Interviewer: The target is a peptidoglycan-binding protein from an unclassified Streptomyces.

Target sequence: MLRQGDSGPAVVELQQRLAQLSLYRGRADGRYDGDVADAVRTFQSWTGVDSDPPGVYGAPTRRALESMTRQP

Starting binder: MDFEREIDRLIELIRENPNGSREVIEEILTGLEDLLESAEERMEEEPSEAAEQLIQQLRFLIIAARRLKKNPEQKFEPIEEYLQNLKEVARRLQ

Computed backbone of the complex, before any changes:
């Protein structure tokens, strides 16, 4: 589970997958900031993932995003 | 198909119908599905990163449009902006 304030290579992968969908335009710098949280929230809203808190990248959100994107 | 022209048509449809009706949402969904079919044909004929990205983003957008049709209280707000971005991807298929 990743959320605002987290960092590391899992956040890099998240940023790269969100960029594939044009939901994240920043650098894939491995920092889960407000822009990453906003992109995750948009993805959740558009795909109907509601079992994670808005803007929080848990297992349900990760499964949905990975099903729609290629491994970076 | 001229991908940019069809995307422009969908953008204008949204702009002309800011409150969105069931008929407008259904027309947008039909246009997206036609774009996806054409993009898949283009990818089969001439594989490219641009075609692959267009297909990926169209599939994502179709999911969103289907949800909007089922949930009329949800705002149409970000769909136009997403279509502008999609048009940039489509330009690379020129």
């Amino acid at each position: 589970m990743l959320r605002q304030g987290d960092s590391g290579p899992a956040v890099v992968e998240l940023q790269q997958r969100l960029a594939q969908l044009s939901l994240y335009r920043g650098r894939a710098d491995g920092r889960y900031d407000g822009d990453v949280a906003d992109a995750v929230r948009t993805f959740q809203s558009w795909t109907g993932v509601d079992s994670d808190p808005p803007g929080v990248y848990g297992a349900p959100t990760r499964r949905a995003l990975e099903s729609m994107t290629r491994q970076p | 198909m001229d991908f940019e022209r069809e995307i422009d048509r969908l953008i204008e449809l949204i702009r002309e119908n800011p409150n969105g009706s069931r008929e407008v949402i259904e027309e947008i969904l039909t246009g997206l599905e036609d774009l996806l079919e054409s993009a898949e044909e283009r990818m089969e004929e001439e594989p490219s990163e641009a075609a692959e990205q267009l297909i990926q983003q169209l599939r994502f957008l179709i999911i969103a449009a289907r949800r909007l049709k089922k949930n009329p209280e949800q705002k149409f707000e970000p769909i136009e902006e997403y279509l502008q971005n999609l048009k940039e991807v489509a330009r690379r298929l020129q």

Designer: All structures and binding effects here are computational predictions, with no experimental measurements behind them.

Interviewer: What do the binder swaps Q56L, Q57A, A64E and R67K do?

Designer: On the target, Gln56 and Gln57 hydrogen-bond around Gln20, Ala64 touches Trp46, and Arg67 meets Thr47 and Gly48. Predicted affinity decreases sharply, with no reliable pose. Losing hydrogen bonds while pushing a charge against Trp46 may be responsible.

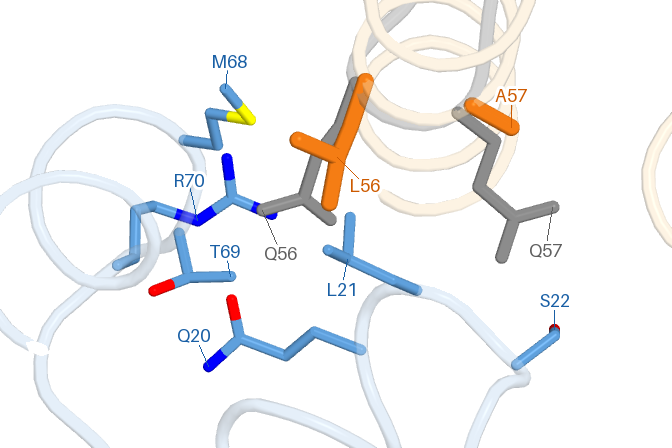
Q56L and Q57A overlaid on the earlier pose near target Gln20, Leu21 and Ser22, with old side chains gray, new ones orange and target residues blue. These views use one predicted model apiece and draw its polar contacts as dashes; the text follows the consensus of the predictions, so the two can differ.

Interviewer: What about F60L, I63M and R92Q?

Designer: Phe60, on the binder's third helix, sits against target Leu21, Leu23, Phe43, Trp46 and Thr47. Ile63 touches target Thr47 and Met68; Arg92 has no steady partner. Predicted affinity increases, making this the incumbent. Leu60 trades Thr47 for Met68, Met63 keeps both partners, and binder Arg67 gains Trp46. These flexible side chains may fit the hydrophobic patch better, though no swap is isolated.

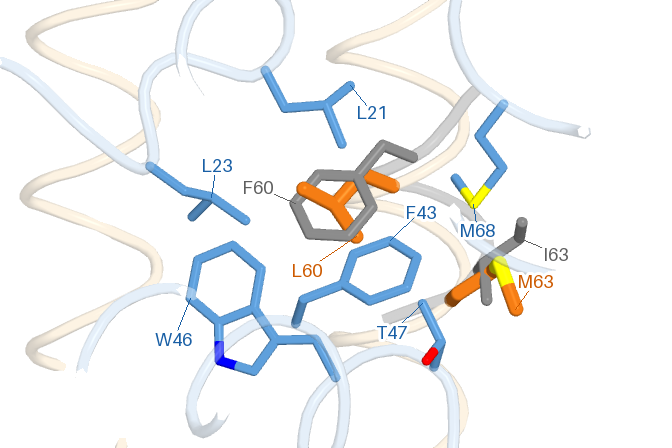
F60L and I63M among target Leu21, Phe43, Trp46 and Met68.

Interviewer: And E52P, L60E and R67E?

Designer: Glu52 forms a salt bridge with target Arg70, Leu60 occupies the patch, and Arg67 hydrogen-bonds to target Ser45's backbone. The design is far inferior by the score, and its placement is uncertain. Proline can disrupt the helix, and burying glutamate is probably costly.

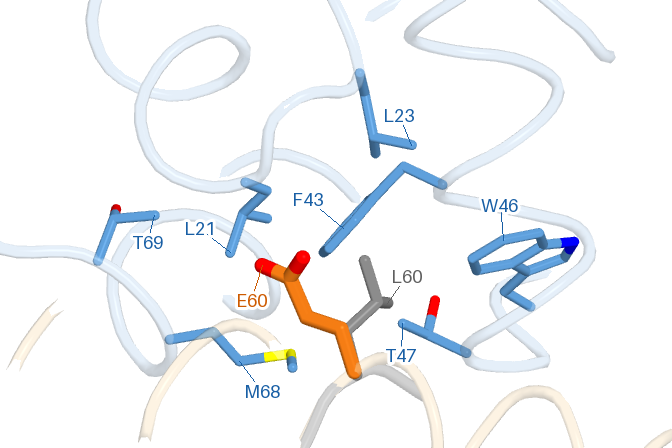
L60E overlaid on the earlier pose near target Leu21, Phe43 and Trp46.

Interviewer: How do Q57M, L60I, M63K and R67Q fare?

Designer: Gln57 hydrogen-bonds to target Gln20 and Ser22, Leu60 and Met63 share target Met68, and Arg67 holds Ser45. Predicted affinity is lower. Those hydrogen bonds vanish and Ile60 loses target Leu21 and Leu23, either of which could matter. Lys63 keeps methionine's partners.

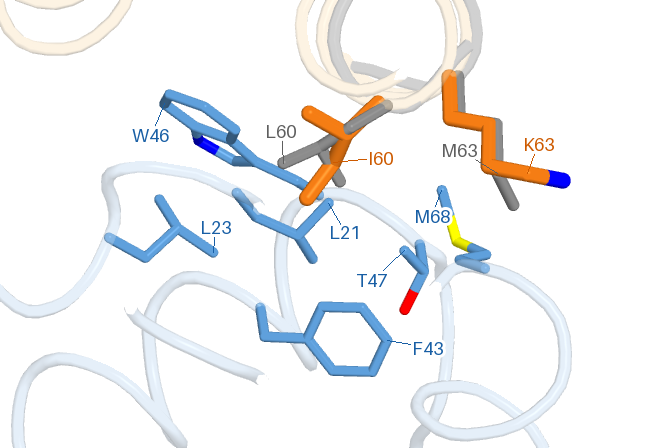
L60I and M63K beside target Leu21, Leu23, Thr47 and Met68.

Interviewer: Take E52R, Q57Y and A64E.

Designer: Glu52 pairs with target Arg70, Gln57 with Gln20 and Ser22, and Ala64 with Trp46. Predicted affinity decreases greatly, leaving no trustworthy pose. Arg52 may repel Arg70, while Glu64 would crowd a charge against the ring.

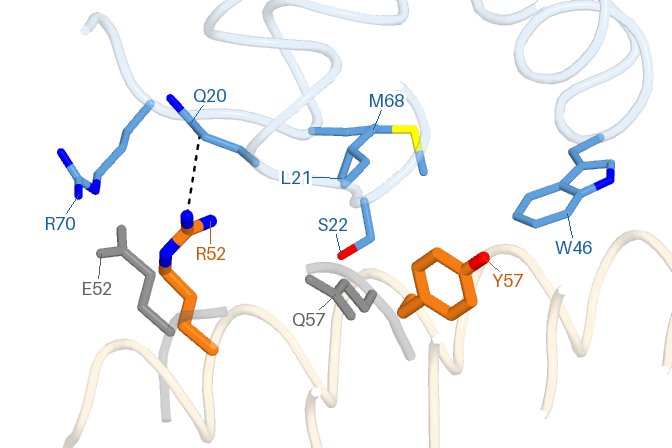
Q57Y and E52R near target Gln20, Ser22 and Arg70.

Interviewer: What happens with E49R, R59E, A64I and Y82E?

Designer: Glu49 has no regular contact, Arg59 grazes target Met68, and Ala64 touches Trp46. Tyr82, on the binder's fourth helix, meets Trp46 and hydrogen-bonds to target Leu21's backbone. Predicted affinity is much lower, and docking is unresolved. Bulk and charge around Trp46 are plausible causes.

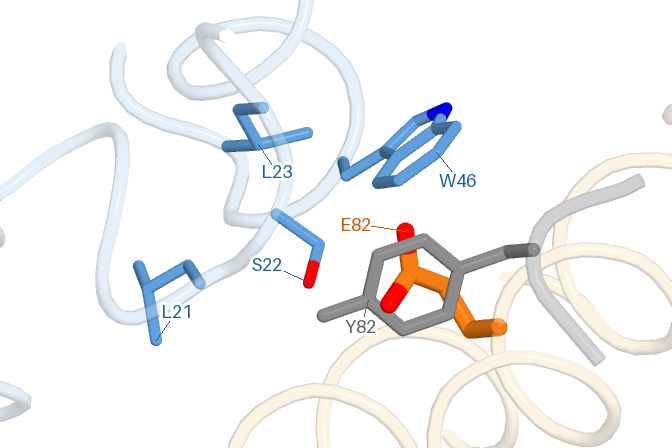
Y82E near target Leu21 and Trp46.

Interviewer: And E49R with M63D and P78N?

Designer: Glu49 is free, Met63 covers target Thr47 and Met68, and Pro78 brushes Trp46. By the score this is far inferior, with no dependable pose. Short, charged aspartate probably suits that partly greasy surface poorly.

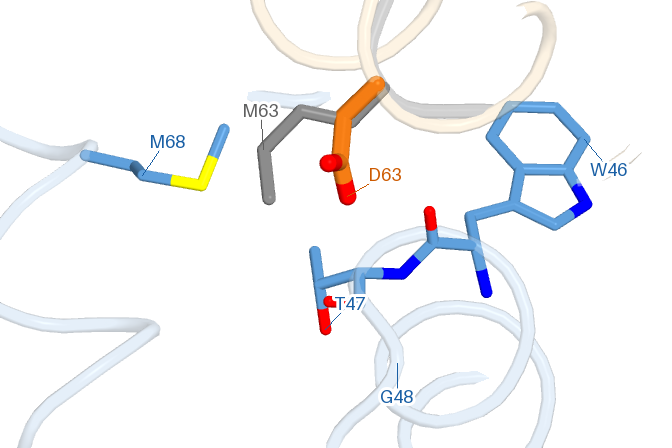
M63D overlaid on the earlier pose near target Thr47 and Met68.

Interviewer: What of L60I, A64W and R67M?

Designer: All three original residues touch target Trp46, and Arg67 also bonds to Ser45. Predicted affinity decreases steeply, and no clear pose emerges. Tryptophan may not fit where alanine sits, and methionine's side chain cannot supply arginine's hydrogen bond.

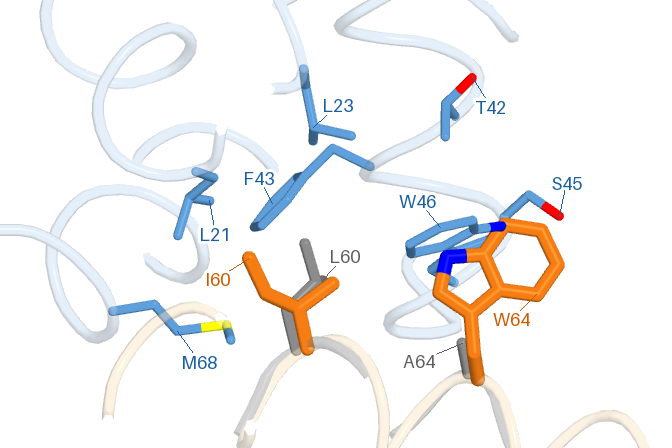
L60I and A64W overlaid on the earlier pose around target Phe43 and Trp46.

Interviewer: Consider E52Y, L60A and A64L.

Designer: Glu52 bridges to target Arg70, while Leu60 and Ala64 lie against Trp46. Predicted affinity is far lower, without a convincing pose. The salt bridge cannot form, and the design likely underfills position 60 while overfilling 64.

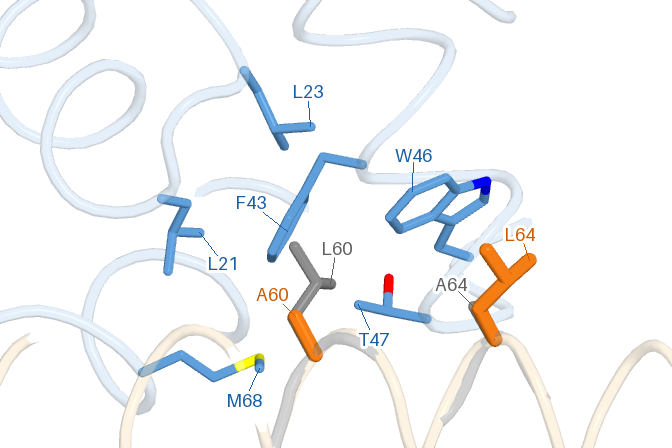
L60A and A64L overlaid on the earlier pose near target Leu21, Phe43 and Trp46.

Interviewer: How about E52W, Q57V, R67S and Q74S?

Designer: Glu52, Gln57 and Arg67 make polar links to target Arg70, Gln20 and Ser45, respectively; Gln74 is an unengaged loop residue. This is inferior by the score. Trp52 rests on Arg70 without a salt bridge, Val57 loses its hydrogen bonds, and Ser67 keeps only the Ser45 bond. The thinner polar network and lost packing may explain it.

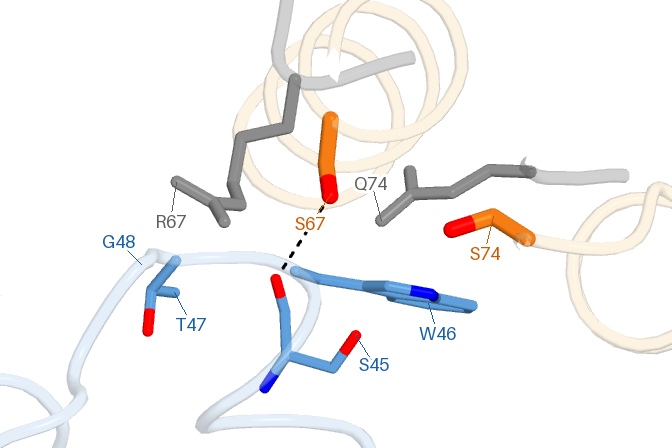
R67S and Q74S with target Ser45, Trp46 and Gly48.

Interviewer: What comes of Q56K, R59E, L60Y and R67M?

Designer: Gln56 hydrogen-bonds to target Gln20, Arg59 skims Met68, Leu60 fills the patch, and Arg67 bonds to Ser45. Predicted affinity decreases markedly, with the pose in doubt. Tyrosine may bury a hydroxyl among hydrophobic residues.

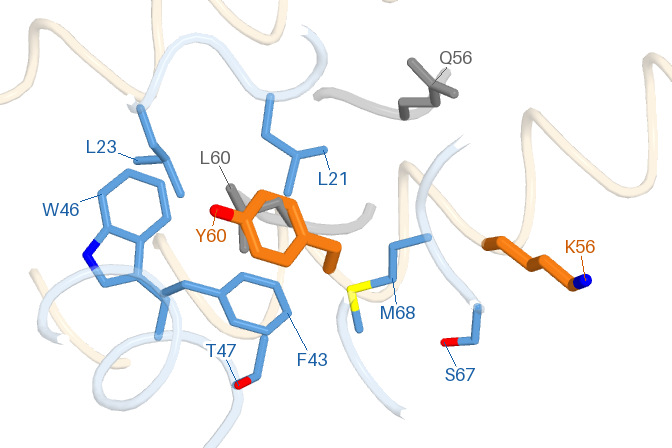
L60Y and Q56K near target Leu21, Phe43 and Met68.

Interviewer: And M63T, A64G and E80H?

Designer: Met63 touches target Thr47 and Met68, Ala64 touches Trp46, and Glu80 has no lasting contact. Predicted affinity is lower. Thr63 misses Met68 and Gly64 hardly reaches Trp46, suggesting a loss of hydrophobic cover.

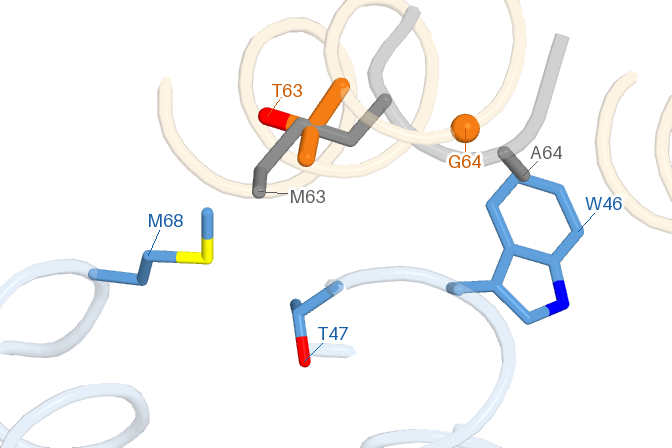
M63T and A64G beside target Trp46, Thr47 and Met68.

Interviewer: What do F3Y, L60F and A90V bring?

Designer: Only Leu60 contacts the target, at the hydrophobic patch. The design is far inferior by the score. Yet Phe60 keeps every partner and adds target Thr47, so the contacts do not explain it. The other swaps might disturb the binder's fold.

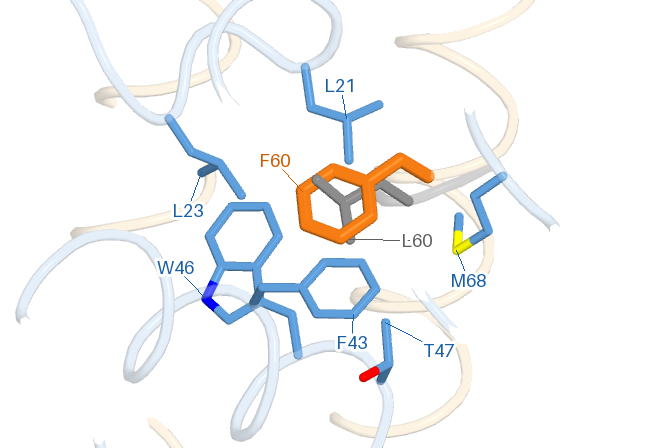
L60F among target Leu21, Phe43, Trp46 and Thr47.

Interviewer: How do E49D, Q53N, Y82Q and V89T fare?

Designer: Tyr82 lies against target Leu21 and Trp46 and bonds to Leu21's backbone; the others have no stable partners. Predicted affinity is higher, and this becomes the incumbent. Gln82 retains that bond and Trp46, Asn53 hydrogen-bonds to target Arg70, and Asp49 grazes it. Binder Leu61 and Pro78 settle onto Trp46. These gains may outweigh lost bonds to target Gln20 and Ser22.

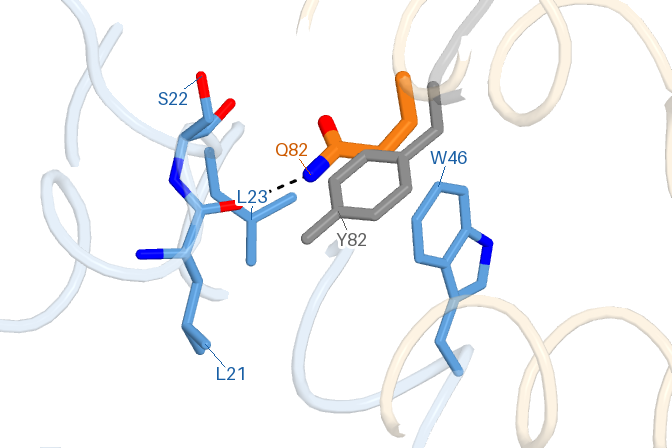
Y82Q beside target Leu21 and Trp46.

Interviewer: What about N53M, R67Q, P78M and E88Y?

Designer: Asn53 bonds to target Arg70, Arg67 to Ser45, Pro78 touches Trp46, and Glu88 forms a salt bridge with target Arg25. Predicted affinity decreases substantially. All three polar links disappear, and Met78's added contact with target Thr42 apparently cannot compensate.

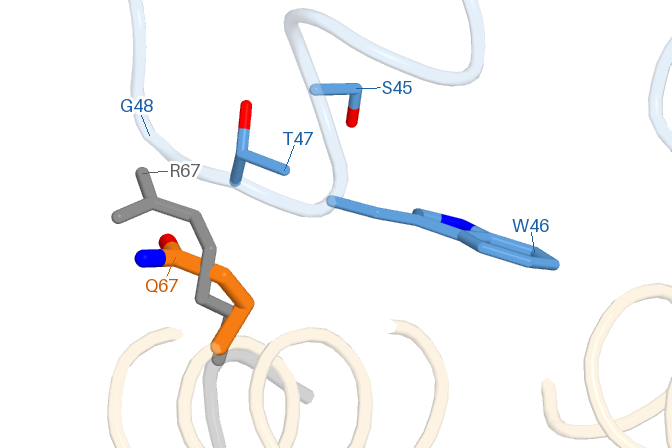
R67Q near target Ser45, Trp46 and Gly48.

Interviewer: And Q57A, A64G and L86V?

Designer: Gln57 bonds to target Gln20's backbone, Ala64 touches Trp46, and Leu86 has no steady contact. Predicted affinity is essentially unchanged, so the incumbent stays. The Gln20 bond goes and Gly64 scarcely meets Trp46, but binder Gln82 and Thr89 gain target Ser22, perhaps offsetting the losses.

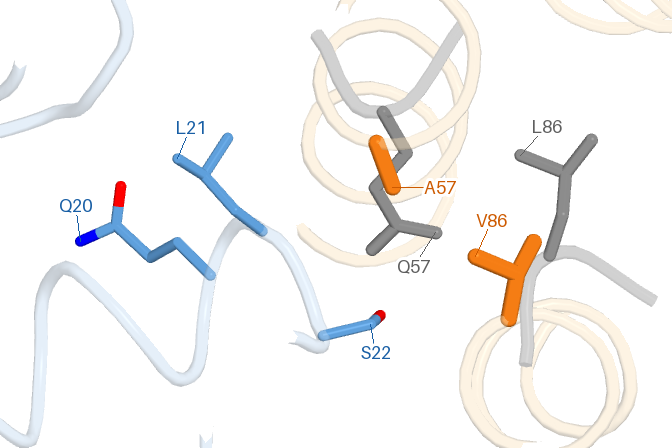
Q57A and L86V near target Gln20, Leu21 and Ser22.

Interviewer: What happens with L60F, A64S, Q82N and E88I?

Designer: Leu60, Ala64 and Gln82 surround target Trp46, Gln82 bonds to Leu21, and Glu88 pairs with Arg25. Predicted affinity is much lower, with no credible pose. Isoleucine cannot form the salt bridge, and shorter asparagine may fall short of Leu21.

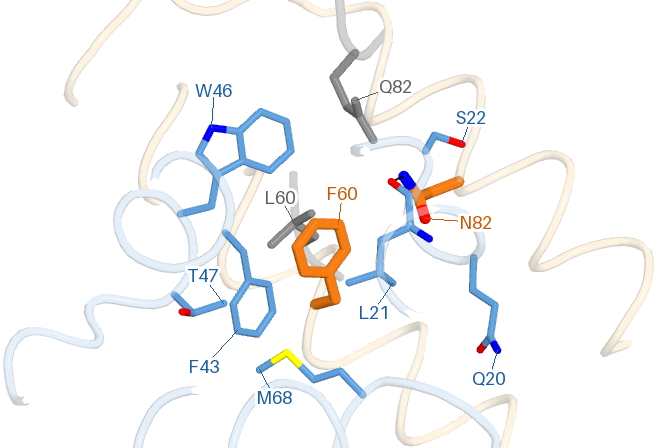
L60F and Q82N near target Leu21, Phe43 and Trp46.

Interviewer: Which design is best overall?

Designer: The incumbent, carrying E49D, Q53N, F60L, I63M, Y82Q, V89T and R92Q. Its predicted affinity is far higher than the starting binder's, and its modelled interface is confident.

Final binder: MDFEREIDRLIELIRENPNGSREVIEEILTGLEDLLESAEERMEEEPSDAAENLIQQLRLLIMAARRLKKNPEQKFEPIEEQLQNLKETARQLQ

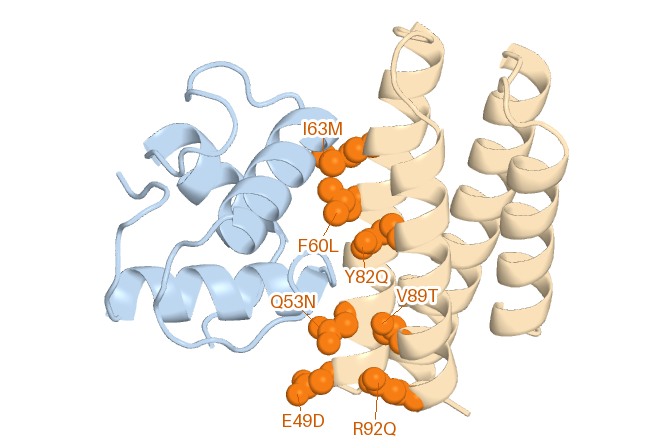
The final complex, with the target pale blue, the binder pale orange and side chains changed from the start as orange spheres.

Interviewer: What does this target want from a binder?

Designer: The predictions favor a hydrophobic center: binder Leu60 against target Leu21, Leu23, Phe43, Trp46 and Met68, with Met63 covering Thr47 and Met68. Binder Leu61, Pro78 and a small Ala64 surround Trp46.

At the rim they favor polar partners: binder Glu52 and Asn53 for target Arg70, Glu88 and Asn85 for Arg25, and Arg67 and Gln82 for the backbones of Ser45 and Leu21. Gln57's hydrogen bond appears more negotiable.

Since the swaps come in groups, individual effects remain inferences. Still, the predictions argue against acidic residues in the center, aromatics at 60, anything larger than alanine at 64, and giving up Arg67 or either salt bridge.